Researcher: How does an antibody grip a surface where acidic side chains are interspersed with basic and hydrophobic ones? That is the problem posed by this site, formed from helices and loops of a Francisella phage tail assembly protein.

The target sequence is: MNVEKIELRDEVELLDGKKTKTLELREPTRADLAAVHRVAKTDIAREDAMIIRLSGISQESLDNMPICDNNKVVYALEKMGAFDYDPKS

The starting antibody Fv is: VH: QVQLVESGGGLVQPGGSLRLSCAASGFDFSINKMSWVRQAPGKGLEWVSAITSEGDITYYADSVKGRFTISRDNSKNTLYLQMNSLRAEDTAVYYCARARGFLIQHSRFDVWGQGTLVTVSS VL: QSALTQPASVSGSPGQSITISCTGTSSDVDFGEFVSWYQQHPGKAPKLMIYGIDLRASGVSNRFSGSKSGNTASLTISGLQAGDEADYYCSSFSSSASQIVFGTGTKVEIK

Predicted structure:
Amino acid sequence: MNVEKIELRDEVELLDGKKTKTLELREPTRADLAAVHRVAKTDIAREDAMIIRLSGISQESLDNMPICDNNKVVYALEKMGAFDYDPKS
Amino acid sequence: QVQLVESGGGLVQPGGSLRLSCAASGFDFSINKMSWVRQAPGKGLEWVSAITSEGDITYYADSVKGRFTISRDNSKNTLYLQMNSLRAEDTAVYYCARARGFLIQHSRFDVWGQGTLVTVSS
Amino acid sequence: QSALTQPASVSGSPGQSITISCTGTSSDVDFGEFVSWYQQHPGKAPKLMIYGIDLRASGVSNRFSGSKSGNTASLTISGLQAGDEADYYCSSFSSSASQIVFGTGTKVEIK
């Protein structure tokens, strides 16, 4: 399973309390897509839910993420095709 | 066979109104953002409007803001564009497109219809 | 009025490589982080070729590649073929205009 490593400008906190400047996103699965669609009903909430599921970043760190780091995270998601799967089809 | 089919184009006088429809098939319409993109005859592409999968957020180009309204009916797999106060510069082929990416800032249009012509002329 | 600047036309011979530029051309049009490229044959709808700067859409030949440096994105078509003759548009989000913008379009000609 592929892991995308993202070098951030600013440190973030993970859900387990660890801090890092290297955010790791695991490859999304079909179950991840289904889960974010089930629990989040807006595109913004789905993006956050996926990033948290794949990386373990805290919501607070994600909310405070500078745009330059957020763009790196979004590029990694686009590269992995995280939201291109259509679970109904 | 993912497909988008636009309808509702035609000839209309300046100041008039027209409602475009876009029927979607072959994919789950209800979880996809949608957009309208237009192209004046012999000219380039111009983004017009976008709408989130739930229809709760809408976006408009400055050139159409206040005159056009995008909407969707997920139970009918249909996207709409209500065009009011039409002007000659609104003359174009109007394409319906599926918008991929999380936010409008990341939008890419991976499925397009064949377009419907709107002509605004006296 | 916001548009990304592209050359009006680019030409090349069969088998050559060509490059199409796409530039945010003023302080009124901020070039977004992500750029997409579309191919349009006459009378047809556009087709997505490249997104996320350099990611190929499904089924697109590896002869098509994208890049970005500063305020300029580029689409390169290698091994130019007759079927590549079309109009090409870049697209990005303009933060200053708060909307998606397309480039002015480039006609690719095979000579």

Modeller: Every structure and change in binding here is a prediction, not a measurement. Numbering runs sequentially along each chain, not by an antibody scheme. Each candidate is compared with the baseline, the best design so far.

Researcher: Is the candidate with heavy-chain I31L and light-chain L55K an improvement?

Modeller: No, it is a large predicted step backward. Originally, I31 contacts target H37, and L55 lies against target Y75, E78 and K79. The candidate has no reliable placement, and the two effects cannot be separated.

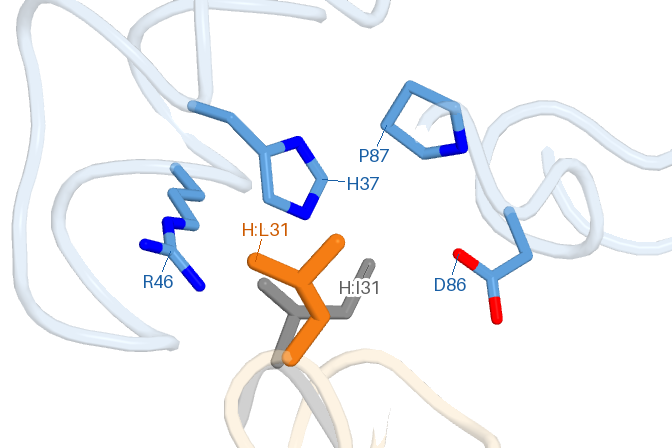
Heavy-chain I31L is overlaid on the earlier pose, old side chain gray and new orange, with target H37, R46, D86 and P87 in blue. In every panel, a dashed line is a polar contact in that particular model; the description keeps to bonds found in a majority of the models.

Researcher: If the binder carries heavy-chain L103I, does binding get stronger?

Modeller: No, predicted binding stays about the same. Isoleucine keeps target I44 and adds D43 and E47, while heavy-chain F102 gains target M50 and heavy-chain K33 loses packing against target D43. The baseline stands.

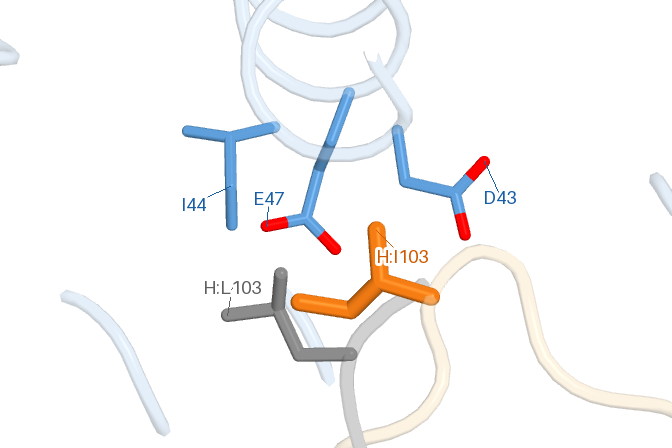
Heavy-chain L103I is shown with target D43, I44 and E47.

Researcher: Is binding better after heavy-chain I31Y, or not?

Modeller: Better, in the prediction. This CDR-H1 position keeps target H37 and now reaches L33 and P87, suggesting that the larger ring covers surface isoleucine cannot. This becomes the baseline.

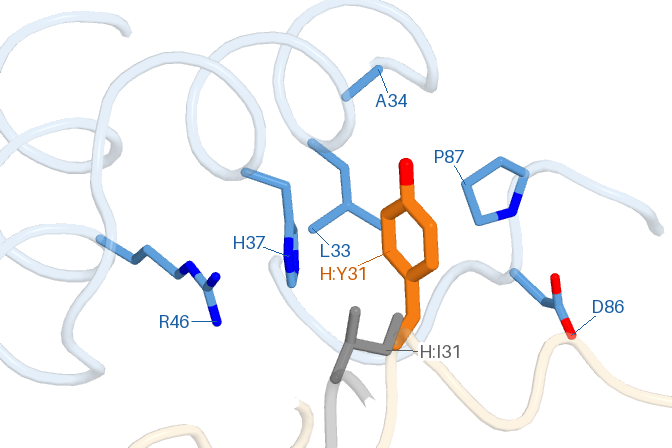
Heavy-chain I31Y is shown with target L33, H37 and P87.

Researcher: After light-chain Y51H and L55Q, does binding go down?

Modeller: Yes, predicted binding falls sharply, and no dependable pose emerges. In the baseline, framework Y51 rests against target E78, which L55 also touches. More polar replacements may spoil that patch, though either could be responsible.

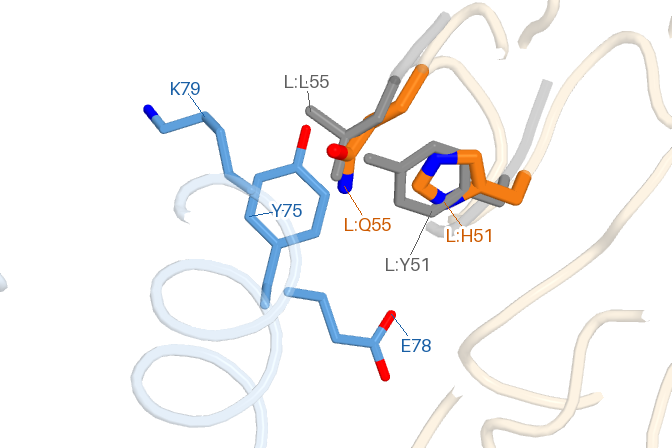
Light-chain Y51H and L55Q are shown with target Y75, E78 and K79.

Researcher: Is the heavy-chain D56E candidate a weaker or stronger partner?

Modeller: Stronger, the prediction suggests, and it is kept. In CDR-H2, aspartate only grazes target K41. Glutamate contacts target T42 and hydrogen-bonds to the D43 backbone, so its extra reach apparently outweighs approaching that residue's negative charge.

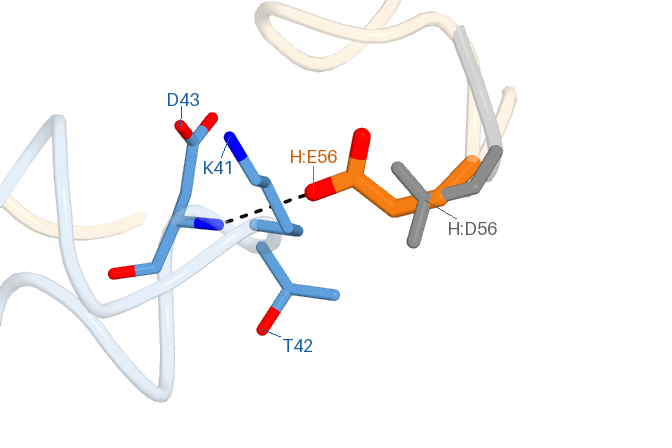
Heavy-chain D56E is shown with target K41, T42 and D43, the old binder overlaid on the new pose.

Researcher: Do heavy-chain L103V and R108Y improve on the baseline?

Modeller: Yes, a predicted improvement, and both CDR-H3 substitutions carry forward. Position 103 shifts from target I44 and E47 to D43 and I44. Position 108 trades salt bridges with target E78 and D84 for packing against E78, and heavy-chain F102 gains target V36. Better fit may compensate for the lost bridges, but neither substitution earns the credit alone.

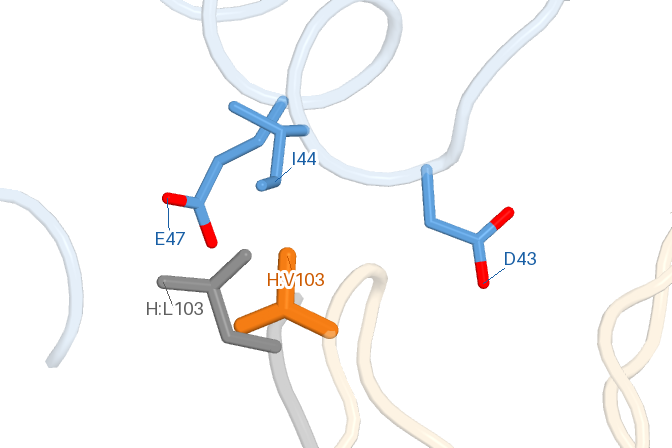
Heavy-chain L103V is shown with target D43, I44 and E47.

Researcher: With light-chain E33K, does binding get stronger?

Modeller: No, it is predicted to weaken instead. The CDR-L1 glutamate sits against target N71, which lysine hardly reaches. Light-chain F34 gains target E78, apparently too little to compensate.

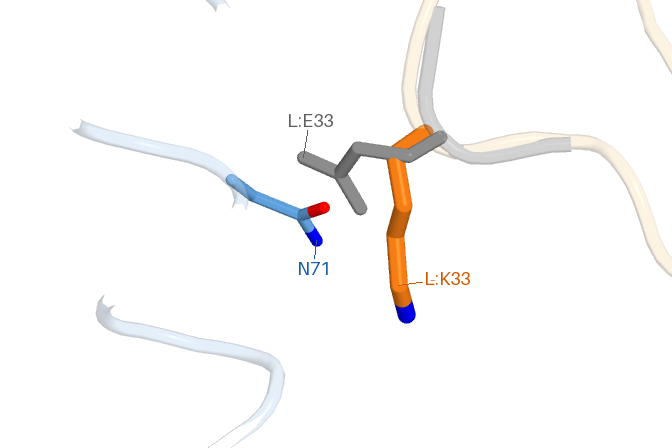
Light-chain E33K is shown with target N71.

Researcher: Is binding better after heavy-chain S53Y, or not?

Modeller: It is predicted to be worse. The CDR-H2 serine hydrogen-bonds to target R46, whereas tyrosine leans against H37 and R46. Heavy-chain T52 also loses target D43. Those losses seem to outweigh the new packing and a salt bridge from heavy-chain K33 to target D43.

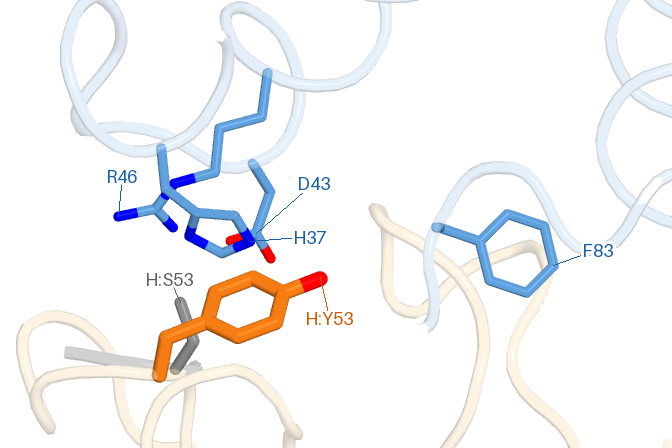
Heavy-chain S53Y is shown with target H37, D43, R46 and F83.

Researcher: After heavy-chain S30L and Y31Q, does binding drop?

Modeller: Yes, modelled binding drops. Position 30 loses its faint touch on target H37, while glutamine keeps H37 but loses L33. Heavy-chain Y108 also leaves target E78. Removing the ring is a plausible cause, though it is not isolated.

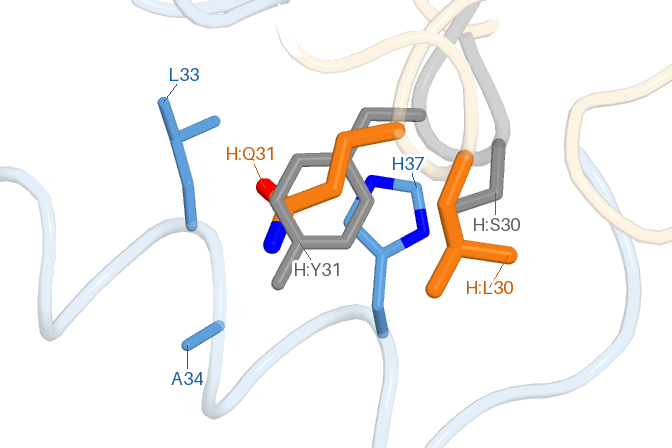
Heavy-chain S30L and Y31Q are shown with target L33, A34 and H37.

Researcher: Does heavy-chain R100D make a weaker or stronger partner?

Modeller: Weaker, as computed. This CDR-H3 arginine forms salt bridges with target D84 and D86, whereas aspartate only contacts F83. That acidic target loop probably prefers a positive partner.

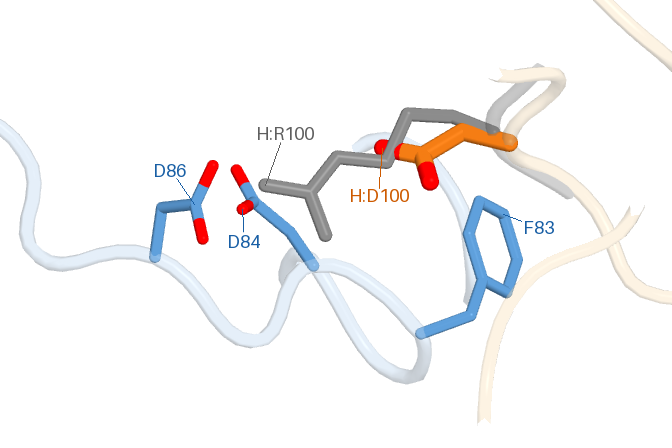
Heavy-chain R100D is shown with target F83, D84 and D86.

Researcher: Is light-chain Y51F an improvement?

Modeller: No, it is predicted to be on par, so tyrosine stays. Both rings rest against target E78, suggesting the hydroxyl adds little.

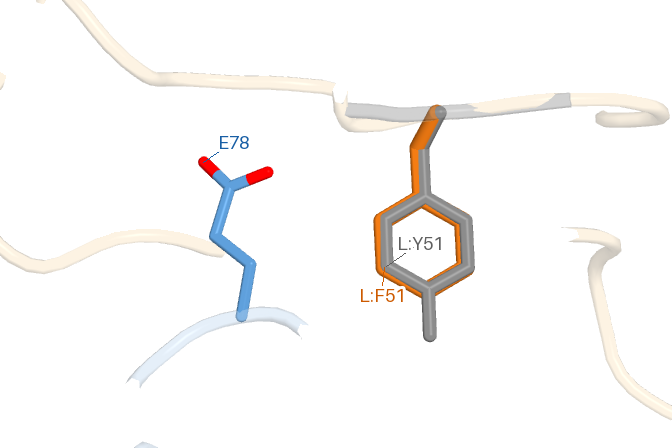
Light-chain Y51F is shown with target E78.

Researcher: If the binder carries light-chain L55S, does binding strengthen?

Modeller: No, it is expected to weaken greatly. The CDR-L2 leucine spans target Y75, E78 and K79, and with serine the binder cannot be placed reliably. This lone substitution suggests that hydrophobic bulk matters here, consistent with the earlier candidates carrying lysine or glutamine.

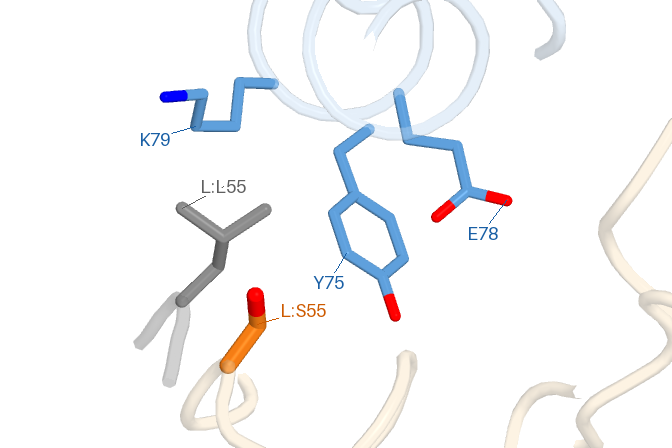
Light-chain L55S is shown with target Y75, E78 and K79.

Researcher: Is binding better after heavy-chain S30T with light-chain Y51I and G52R, or not?

Modeller: Far worse, by prediction, with no trustworthy pose. In the baseline, S30 skims target H37, Y51 contacts target E78, and G52 brushes target Y75 and E78. Losing the ring or crowding the glycine's space could explain it, but the cause is unresolved.

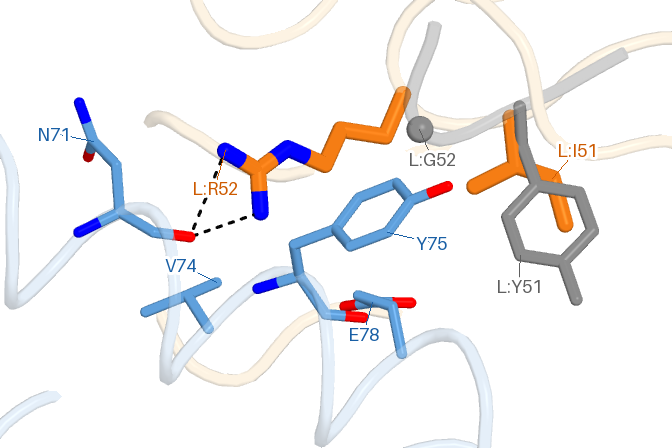
Light-chain Y51I and G52R are shown with target N71, V74, Y75 and E78.

Researcher: After heavy-chain D28I, does binding go down?

Modeller: No, predicted binding goes up, making this the baseline. The CDR-H1 aspartate scarcely meets target Y85, while isoleucine settles against Y85 and P87. Those rings likely suit a hydrophobic neighbour. Light-chain F34 also gains contact with target N71.

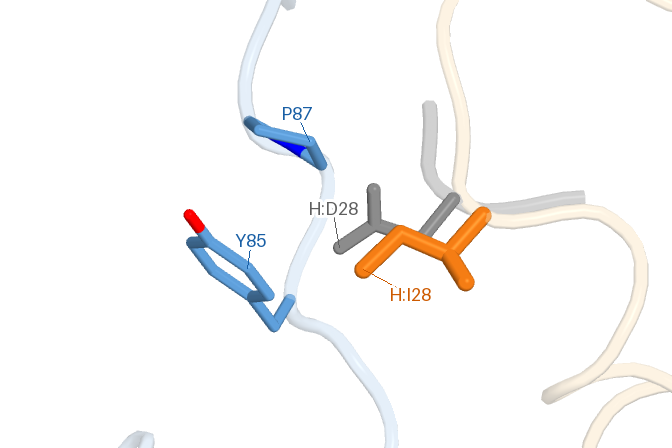
Heavy-chain D28I is shown with target Y85 and P87.

Researcher: Is the light-chain E33D candidate weaker or stronger?

Modeller: Apparently neither, in the prediction. Aspartate preserves the charge and the contact with target N71, adding a hydrogen bond that brings no clear benefit. Glutamate stays.

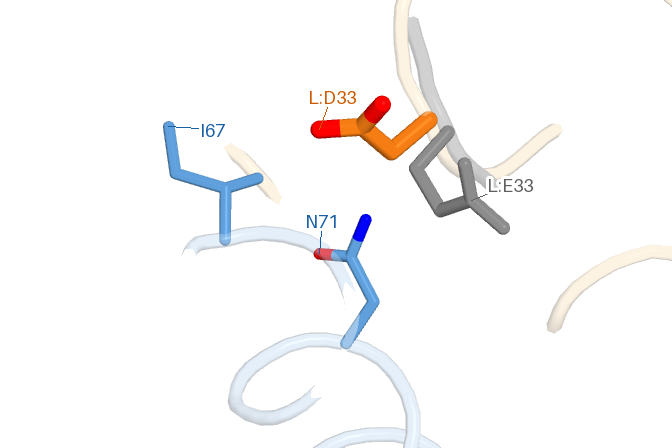
Light-chain E33D is shown with target I67 and N71.

Researcher: Are heavy-chain I28D, V103E and H106R together an improvement?

Modeller: No, they are a large predicted setback. Position 28 largely lets go of target Y85 and P87. Glutamate at 103 keeps target I44 but brings like charge near E47. Arginine at 106 keeps target V74 and replaces a hydrogen bond to E47 with a salt bridge. Heavy-chain F102 and Y108 lose target V36 and F83, respectively. Lost packing and repulsion may both contribute.

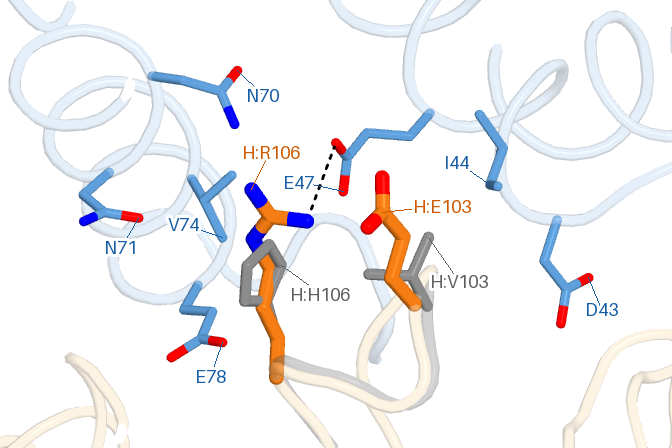
Heavy-chain V103E and H106R are shown with target D43, I44, E47 and V74.

Researcher: With light-chain F31N, does binding get stronger?

Modeller: No, computed binding stays about the same, and the baseline holds. Neither CDR-L1 residue touches the target consistently. Contacts elsewhere reshuffle, with heavy-chain S53, for example, switching its hydrogen bonding from target R46 to D43.

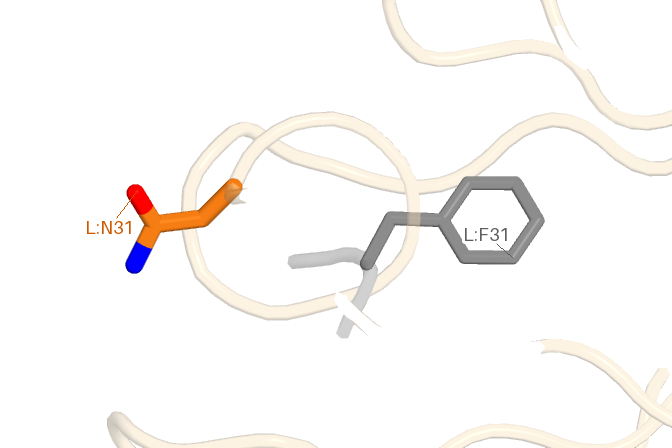
Light-chain F31N is shown with the old binder overlaid on the new pose and no target residue near enough to draw.

Researcher: Is binding better after heavy-chain K33I and E54M with light-chain A97I, or not?

Modeller: Better, as predicted, and all are kept. Heavy-chain position 33 gives up target D43, position 54 still only grazes target R46, and light-chain position 97 makes no lasting contact either way. Heavy-chain F102 gains target H37, but the contacts do not clearly explain the improvement.

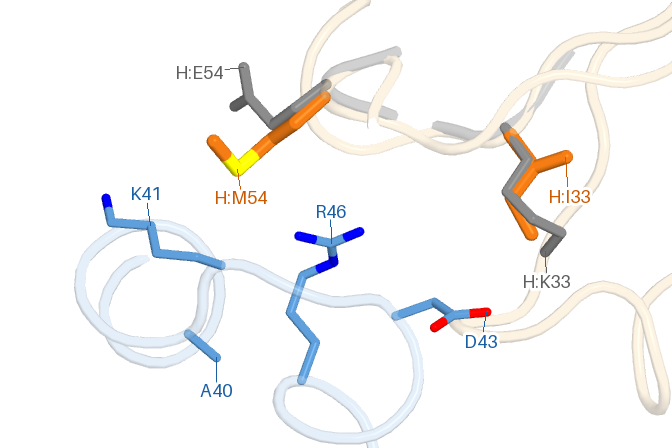
Heavy-chain K33I and E54M are shown with target A40, K41, D43 and R46.

Researcher: Which design is best overall?

Modeller: That last candidate, predicted to bind far better than the start, with a confidently modelled interface. It carries heavy-chain D28I, I31Y, K33I, E54M, D56E, L103V and R108Y, plus light-chain A97I.

Its sequence is: VH: QVQLVESGGGLVQPGGSLRLSCAASGFIFSYNIMSWVRQAPGKGLEWVSAITSMGEITYYADSVKGRFTISRDNSKNTLYLQMNSLRAEDTAVYYCARARGFVIQHSYFDVWGQGTLVTVSS VL: QSALTQPASVSGSPGQSITISCTGTSSDVDFGEFVSWYQQHPGKAPKLMIYGIDLRASGVSNRFSGSKSGNTASLTISGLQAGDEADYYCSSFSSSISQIVFGTGTKVEIK

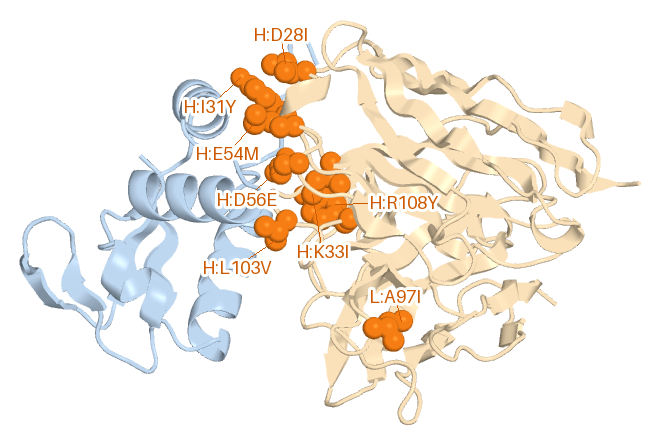
The final complex shows the target in pale blue and the binder in pale orange, with side chains that differ from the start as orange spheres.

Researcher: What does this target want from a binder?

Modeller: The predictions favor hydrophobic packing with well-placed polar contacts. On the heavy chain, that means isoleucine at 28 against target Y85 and P87, and tyrosine at 31 against target L33 and H37. Heavy-chain F102, never varied, sits among target L33, V36, M50 and F83, while heavy-chain V103 and Y108 cover target I44 and E78, respectively. The favored polar heavy-chain residues are a small serine at 53 for target R46, a glutamate at 56 long enough to reach the target D43 backbone, and arginine at 100 for target D84 and D86.

On the light chain, they favor leucine at 55 against target Y75, E78 and K79, tyrosine or phenylalanine at 51, and either acidic residue at 33.

They disfavor a small polar residue at light-chain 55, charge reversal at light-chain 33 or heavy-chain 100, and a bulky ring at heavy-chain 53. An acid at heavy-chain 103, beside target E47, also looks risky, though that evidence comes only from combined substitutions.